Editing a nanobody against a CdiI immunity protein

The target is a CdiI immunity protein domain-containing protein from Tatumella ptyseos.

Target sequence: MLSTTHIDIMIEGSLNQDFDYITGTETIDDAIDIYTKGLATQDHQDLKKEVLAFLCSDDSTIKSEFKTRYFNYFSPEEGKGLLLRVLEGLEKAEQK

Starting nanobody, numbered sequentially along the chain: EVQLVESGGGLVQAGGSLRLSCVASGITISRHILAWYRQPPGNERDWVATIHLDTEVYADSVKGRFTVSRDNAKNTLYLQMNSLEPEDTATYYCWDFKYDIWGQGTLVTVSS

In silico complex, binder last:
Amino acid sequence: MLSTTHIDIMIEGSLNQDFDYITGTETIDDAIDIYTKGLATQDHQDLKKEVLAFLCSDDSTIKSEFKTRYFNYFSPEEGKGLLLRVLEGLEKAEQK
Amino acid sequence: EVQLVESGGGLVQAGGSLRLSCVASGITISRHILAWYRQPPGNERDWVATIHLDTEVYADSVKGRFTVSRDNAKNTLYLQMNSLEPEDTATYYCWDFKYDIWGQGTLVTVSS
């Protein structure tokens, strides 16, 4: 069973339909960068672990989970791409 | 040609240990998302562990018993399996996320 606690917080709290107002950005890609840059160290690692585990599910599982959990936010087809973009943001935040 | 080749499987008694290897050729795996999966006899392939850079994540069923690691100089992924149980009996596969490629698998049989 996949743990999604930190992904849920990210999507429902910051990367929803109001992301531009919440994050002060015009694109979801910039919102992701702001969100991942602002995470405390433990939250960063917890989110990264969840994202990596989720990405290792097969594509049908990723689509199904997005359909079940995040249908109000992202289409099932967008799920894998979103997770990859979040991972990229987390990696950028690790570099100093 | 890109290939992953697993080795290290075999017969081991419950409580024992094995280390599996996955040697990559045709790609450099140092920054890749790499994973171990296992397919128990007659069942679906299950995710076991993933490594990316310095981050490791494990399925609940193996947490504390298995350790994934990578040796970049040898371009090799490892799975150290300790405290083996009969339920760990499976064919173990390594997988590269970027290329979506699998090795041929290596069989681990844990006897009671």

All structures here are computed, so every effect on binding is a prediction rather than a measurement.

The p.Trp95Arg mutant, built from the starting design, is predicted to be the stronger binder. In CDR3, Trp95 only grazes target Cys56, and arginine finds no lasting partner. The benefit seems indirect: binder His52 gains hydrogen bonds to target Lys48 and binder Thr50 settles against target Leu52, although binder Phe97 leaves target Lys80 and Leu84. This mutant becomes the incumbent.

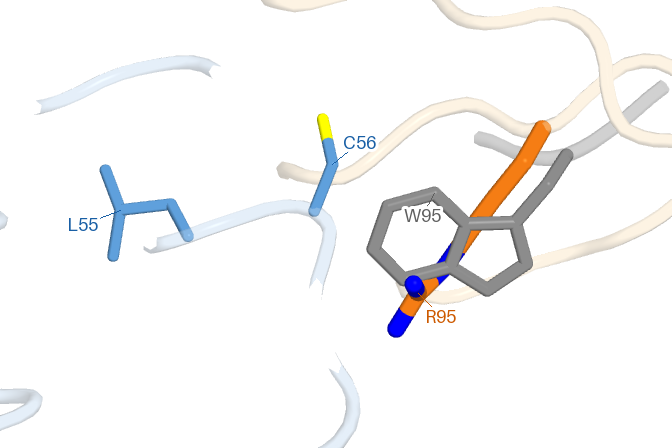
The p.Trp95Arg edit beside target Leu55 and Cys56, with the old side chain gray, the new one orange and target residues blue. Only one of the repeated predictions is pictured each time, with dashes for its possible hydrogen bonds; the text follows the consensus of the predictions, so the two can differ.

Together, p.Asp54Gly and p.Phe97His likely make the binder looser than the incumbent. Position 54 in CDR2 has no stable contact either way. In CDR3, histidine keeps phenylalanine's packing on target Leu55 and hydrogen-bonds to its backbone, but loses target Cys56. A polar ring may suit this greasy patch less well, or glycine may slacken CDR2.

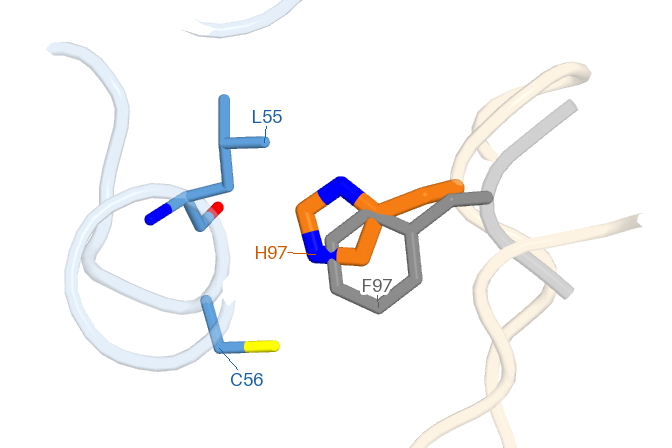
The p.Phe97His edit with target Leu55 and Cys56.

After p.Arg31Lys, p.Ile33Val and p.Thr50Glu, the binder is expected to hold on far more loosely, and no reliable complex emerges. In the incumbent's CDR1, Arg31 forms a salt bridge with target Glu91 and Ile33 rests on target Leu52 and Leu87. Thr50, in CDR2, lies against target Leu52 and Cys56, where burying a carboxylate would plausibly be costly.

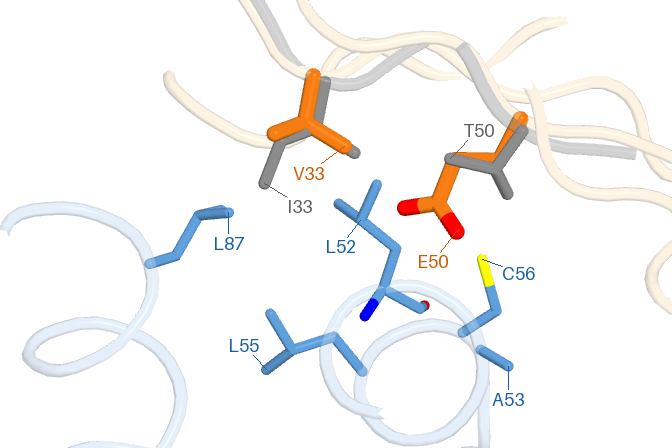
The p.Thr50Glu and p.Ile33Val edits with target Leu52, Cys56 and Leu87.

Consider p.His52Trp with p.Thr55Gln, a CDR2 pair predicted to worsen binding greatly. The incumbent's His52 and Thr55 both hydrogen-bond to target Lys48, and Thr55 also bonds to target Gln45. The mutant has no dependable placement, perhaps because larger side chains cannot reproduce that close polar fit.

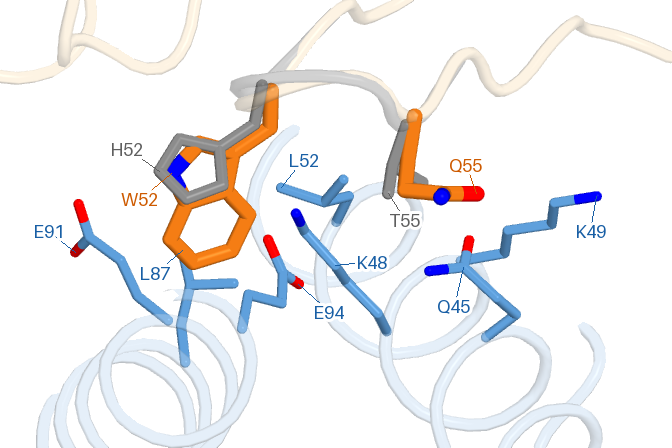
The p.His52Trp and p.Thr55Gln edits, overlaid on the incumbent's pose, near target Gln45, Lys48 and Glu91.

The mutant combining p.Thr28Asp in CDR1, p.Asp54Gly and p.Arg95Trp is computed to be much the weaker binder, with no trustworthy pose. None of the replaced residues touches the target steadily. Restoring Trp95 may undo the earlier gain, but the contacts do not explain so large a loss.

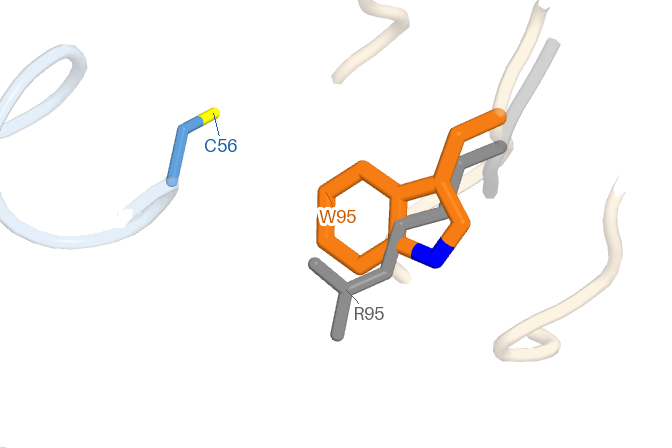
The p.Arg95Trp edit beside target Cys56.

In CDR1, p.Arg31Leu and p.Ile33Thr likely give a looser binder. Leucine cannot keep the salt bridge to target Glu91, and threonine only brushes target Leu52 and Leu87, where isoleucine packed. Either the lost charge pair or the thinner hydrophobic contact could be responsible.

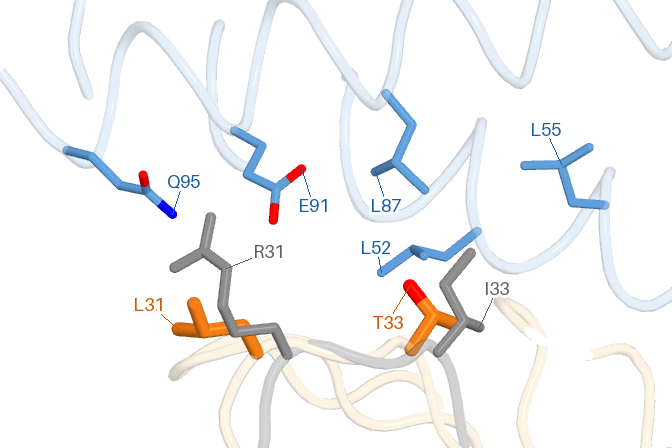
The p.Ile33Thr and p.Arg31Leu edits with target Leu52, Leu87 and Glu91.

After p.Val57Phe and p.Phe97Val, the modelled grip is about as tight as the incumbent's. In CDR2, position 57 trades target Lys49 for Ala53 while keeping Leu52. Val97 retains target Leu55, loses Cys56 and makes a backbone hydrogen bond to Lys80. Binder Arg95 gains a salt bridge to target Asp59 but nears the like-charged Lys80. Gains and losses appear to cancel, and the incumbent stays.

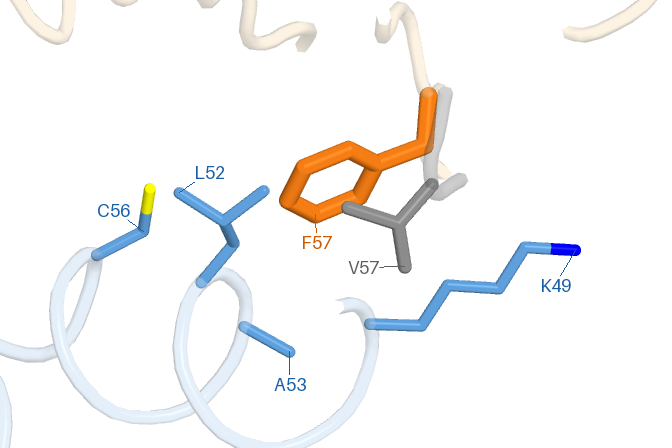
The p.Val57Phe edit with target Lys49, Leu52 and Ala53.

Take p.Thr50Tyr with p.Leu53Met, which are predicted to weaken binding severely. No credible complex forms. Tyrosine may be too large for the space Thr50 fills against target Leu52 and Cys56, though replacing binder Leu53, which leans on target Glu91, could also matter.

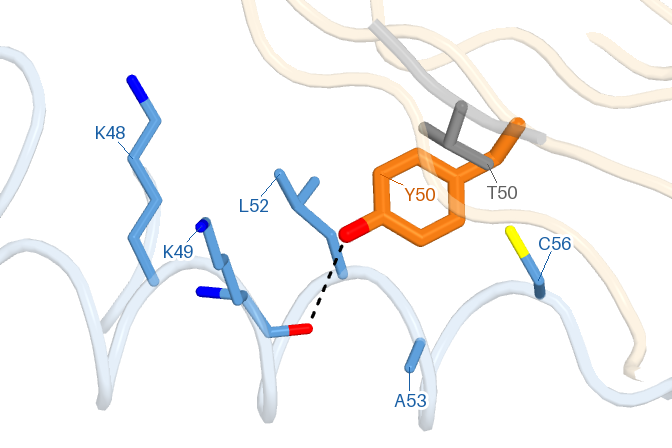
The p.Thr50Tyr edit with target Leu52, Ala53 and Cys56.

The mutant carrying p.Arg31Tyr, p.Leu53Lys and p.Thr55Tyr is predicted to bind far more weakly, and its placement is uncertain. It gives up Arg31's salt bridge and Leu53's packing, both with target Glu91. It also puts a bulky ring where Thr55 bonds to target Gln45 and Lys48, so several causes are possible.

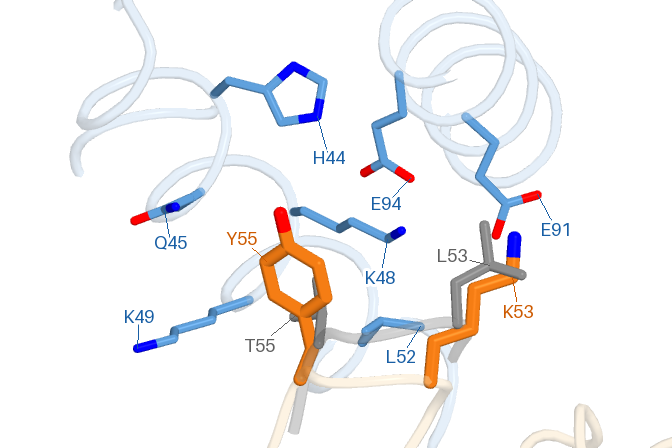
The p.Thr55Tyr and p.Leu53Lys edits near target Gln45, Lys48 and Glu91.

The pair p.Ile33Val and p.Phe97Trp likely makes the binder tighter. Valine keeps target Leu52 but lets go of Leu87, while tryptophan keeps target Leu55 and extends to Leu84. Binder His52 gains a hydrogen bond to target Glu91 as Arg31 loses its salt bridge there, so that bridge seems dispensable. The broader ring may cover the leucines better, though neither edit is tested alone. Both carry forward in the new incumbent.

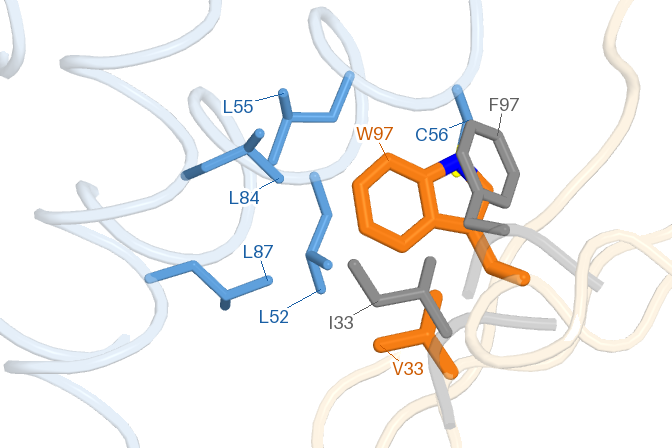
The p.Phe97Trp and p.Ile33Val edits with target Leu52, Leu55, Leu84 and Leu87.

After p.Leu53Asp and p.Thr55Leu, the binder is expected to hold far more loosely, with no convincing pose. Binder Leu53 now only skims target Lys48 and Glu94, and an aspartate might be repelled by the latter. Leucine at 55 lacks the hydroxyl suited to bonding with target Gln45 and Lys48.

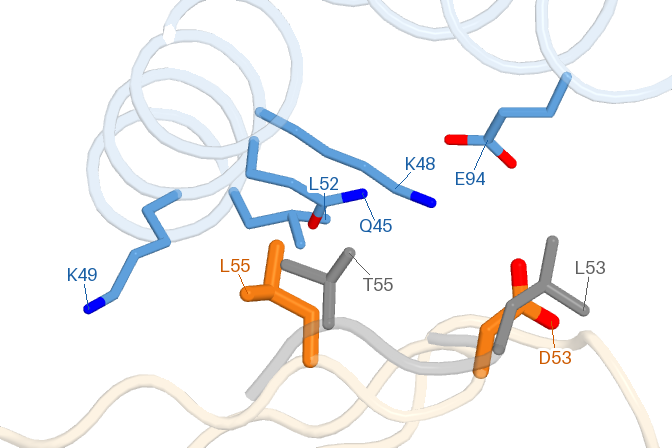
The p.Thr55Leu and p.Leu53Asp edits near target Gln45, Lys48 and Glu94.

Consider p.Val33Ile, p.His52Trp and p.Val57Ile, which together sharply worsen predicted binding. Ile33 still meets target Leu52, Ile57 adds target Leu52 and Ala53, and Trp52 packs broadly. But His52's hydrogen bonds to target Lys48 and Glu91 vanish, as does Thr55's to target Gln45. Extra packing apparently cannot replace this polar network, even with Arg31's salt bridge restored.

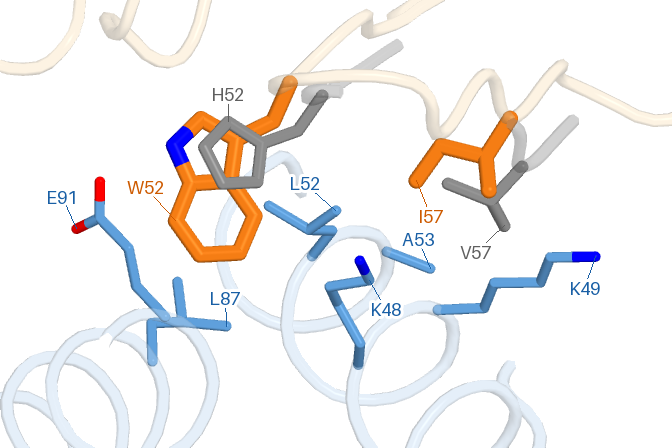
The p.His52Trp and p.Val57Ile edits with target Lys48, Leu52, Ala53 and Glu91.

The mutant with p.Arg31Lys, p.Leu53Pro and p.Thr55Ser is computed to be by far the weaker binder and cannot be placed reliably. Arg31 now only grazes target Gln95. Proline may distort CDR2, and serine keeps the hydroxyl but lacks the methyl that probably helps Thr55 pack on target Lys48 and Lys49.

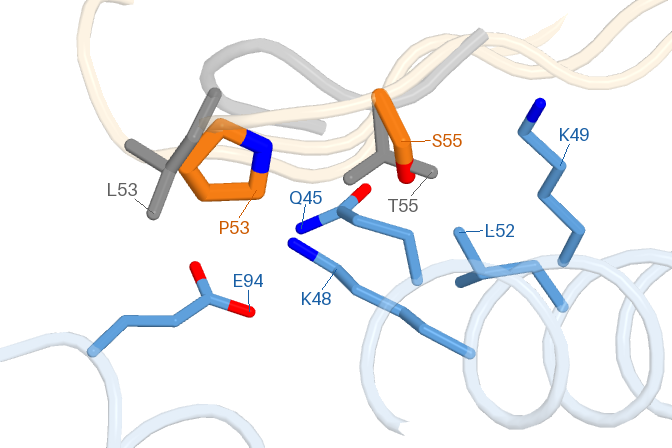
The p.Thr55Ser and p.Leu53Pro edits, overlaid on the incumbent's pose, near target Gln45, Lys48 and Lys49.

Combining p.Ala35Tyr, p.Thr50Val and p.Val57Met likely loosens binding greatly, leaving no dependable complex. Ala35, in CDR1, just reaches target Cys56, so tyrosine may crowd it. Valine matches Thr50's shape without its hydroxyl, and methionine lengthens the side chain resting on target Lys49. Their effects cannot be separated.

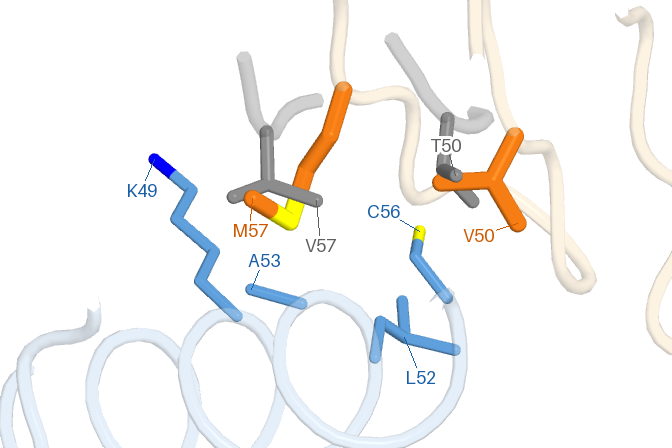
The p.Val57Met and p.Thr50Val edits with target Lys49, Leu52 and Cys56.

After p.Val33Glu, p.Leu53Tyr and p.Thr55Asn, the predicted hold is much looser and the pose unresolved. Glutamate brings a charge to the spot where valine meets target Leu52, tyrosine adds bulk to CDR2, and asparagine may not reproduce Thr55's hydrogen-bond geometry.

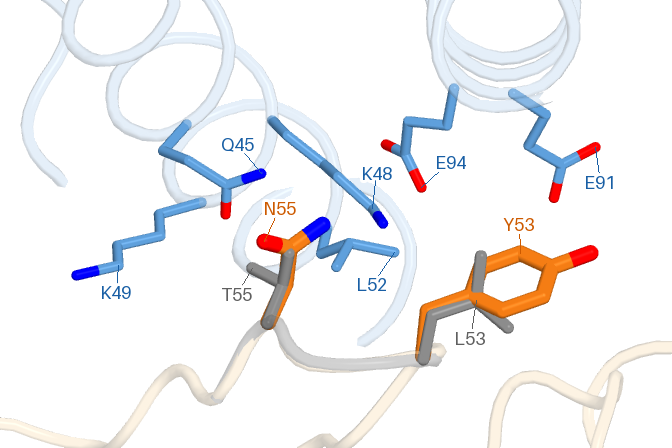
The p.Thr55Asn and p.Leu53Tyr edits, overlaid on the incumbent's pose, near target Gln45, Lys48 and Glu91.

Take p.His32Asp, p.Glu56Asp and p.Lys98Glu, one in each CDR, which are predicted to improve binding. Positions 32 and 98 have no lasting contact before or after, and position 56 stays just within reach of target Lys49. Framework Trp47 newly packs on target Leu2. The added negative charge might complement the target's lysines, but direct contacts do not explain the gain. This mutant becomes the incumbent.

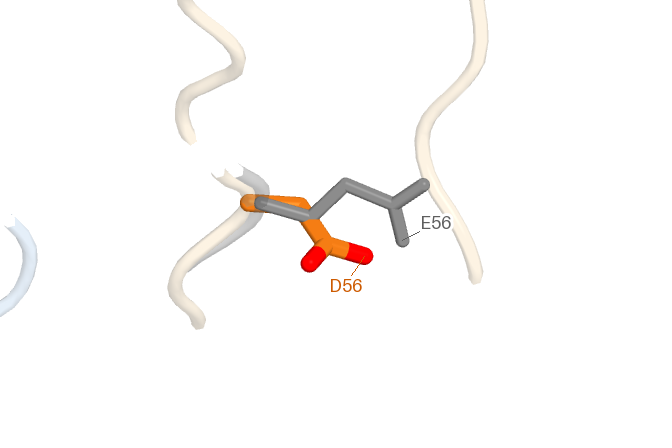
The p.Glu56Asp edit, with no target residue close enough to be drawn.

The p.Ala35Pro mutant is modelled as neither stronger nor weaker than the incumbent. Proline packs against target Cys56, which alanine only grazed, but binder Thr50 loses target Leu52 and binder Glu98 approaches the like-charged target Glu91. These shifts seem to offset each other, and the edit is not kept.

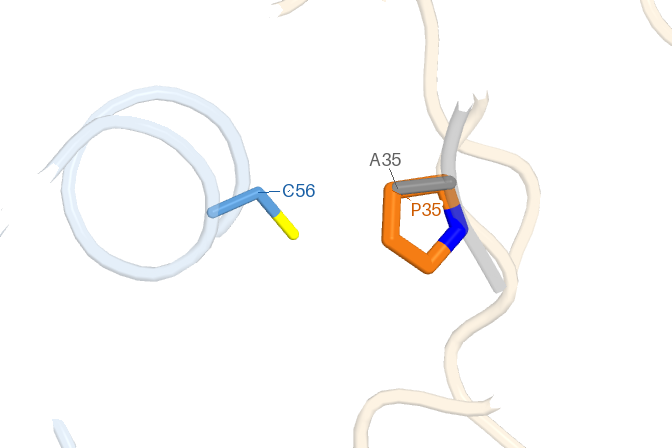
The p.Ala35Pro edit beside target Cys56.

The best design overall carries p.His32Asp, p.Ile33Val, p.Glu56Asp, p.Trp95Arg, p.Phe97Trp and p.Lys98Glu. It has a confidently modelled interface and is predicted to bind far better than the start.

Final sequence: EVQLVESGGGLVQAGGSLRLSCVASGITISRDVLAWYRQPPGNERDWVATIHLDTDVYADSVKGRFTVSRDNAKNTLYLQMNSLEPEDTATYYCRDWEYDIWGQGTLVTVSS

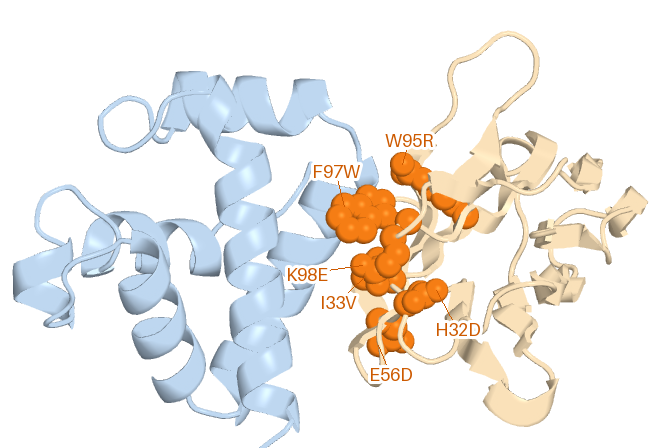
The final complex, with the target pale blue, the binder pale orange and side chains that differ from the start as orange spheres.

The predictions favor a binder that covers the target's helical patch around Leu52, Leu55, Cys56 and Leu84 with well-fitted nonpolar surface. That means a compact hydrophobe at binder position 33, threonine at 50 and a large aromatic at 97, backed by framework Trp47 and by Tyr37, which hydrogen-bonds to the backbone of target Cys56. Alongside, they favor binder His52 and Thr55 for hydrogen bonding to target Gln45, Lys48 and Glu91, with Val57 resting on target Lys49. Away from direct contact, arginine is preferred to tryptophan at 95, and the acidic residues at 32, 56 and 98 are favored as a set.

The predictions argue against polar or charged residues at binder position 33, bulk at 50, and trading the hydrogen bonds at 52 for packing. Every mutant replacing binder Thr50, His52, Leu53 or Thr55 is predicted to bind far worse. None of those edits is tested alone, so the safest reading is to preserve that part of CDR2 as a unit.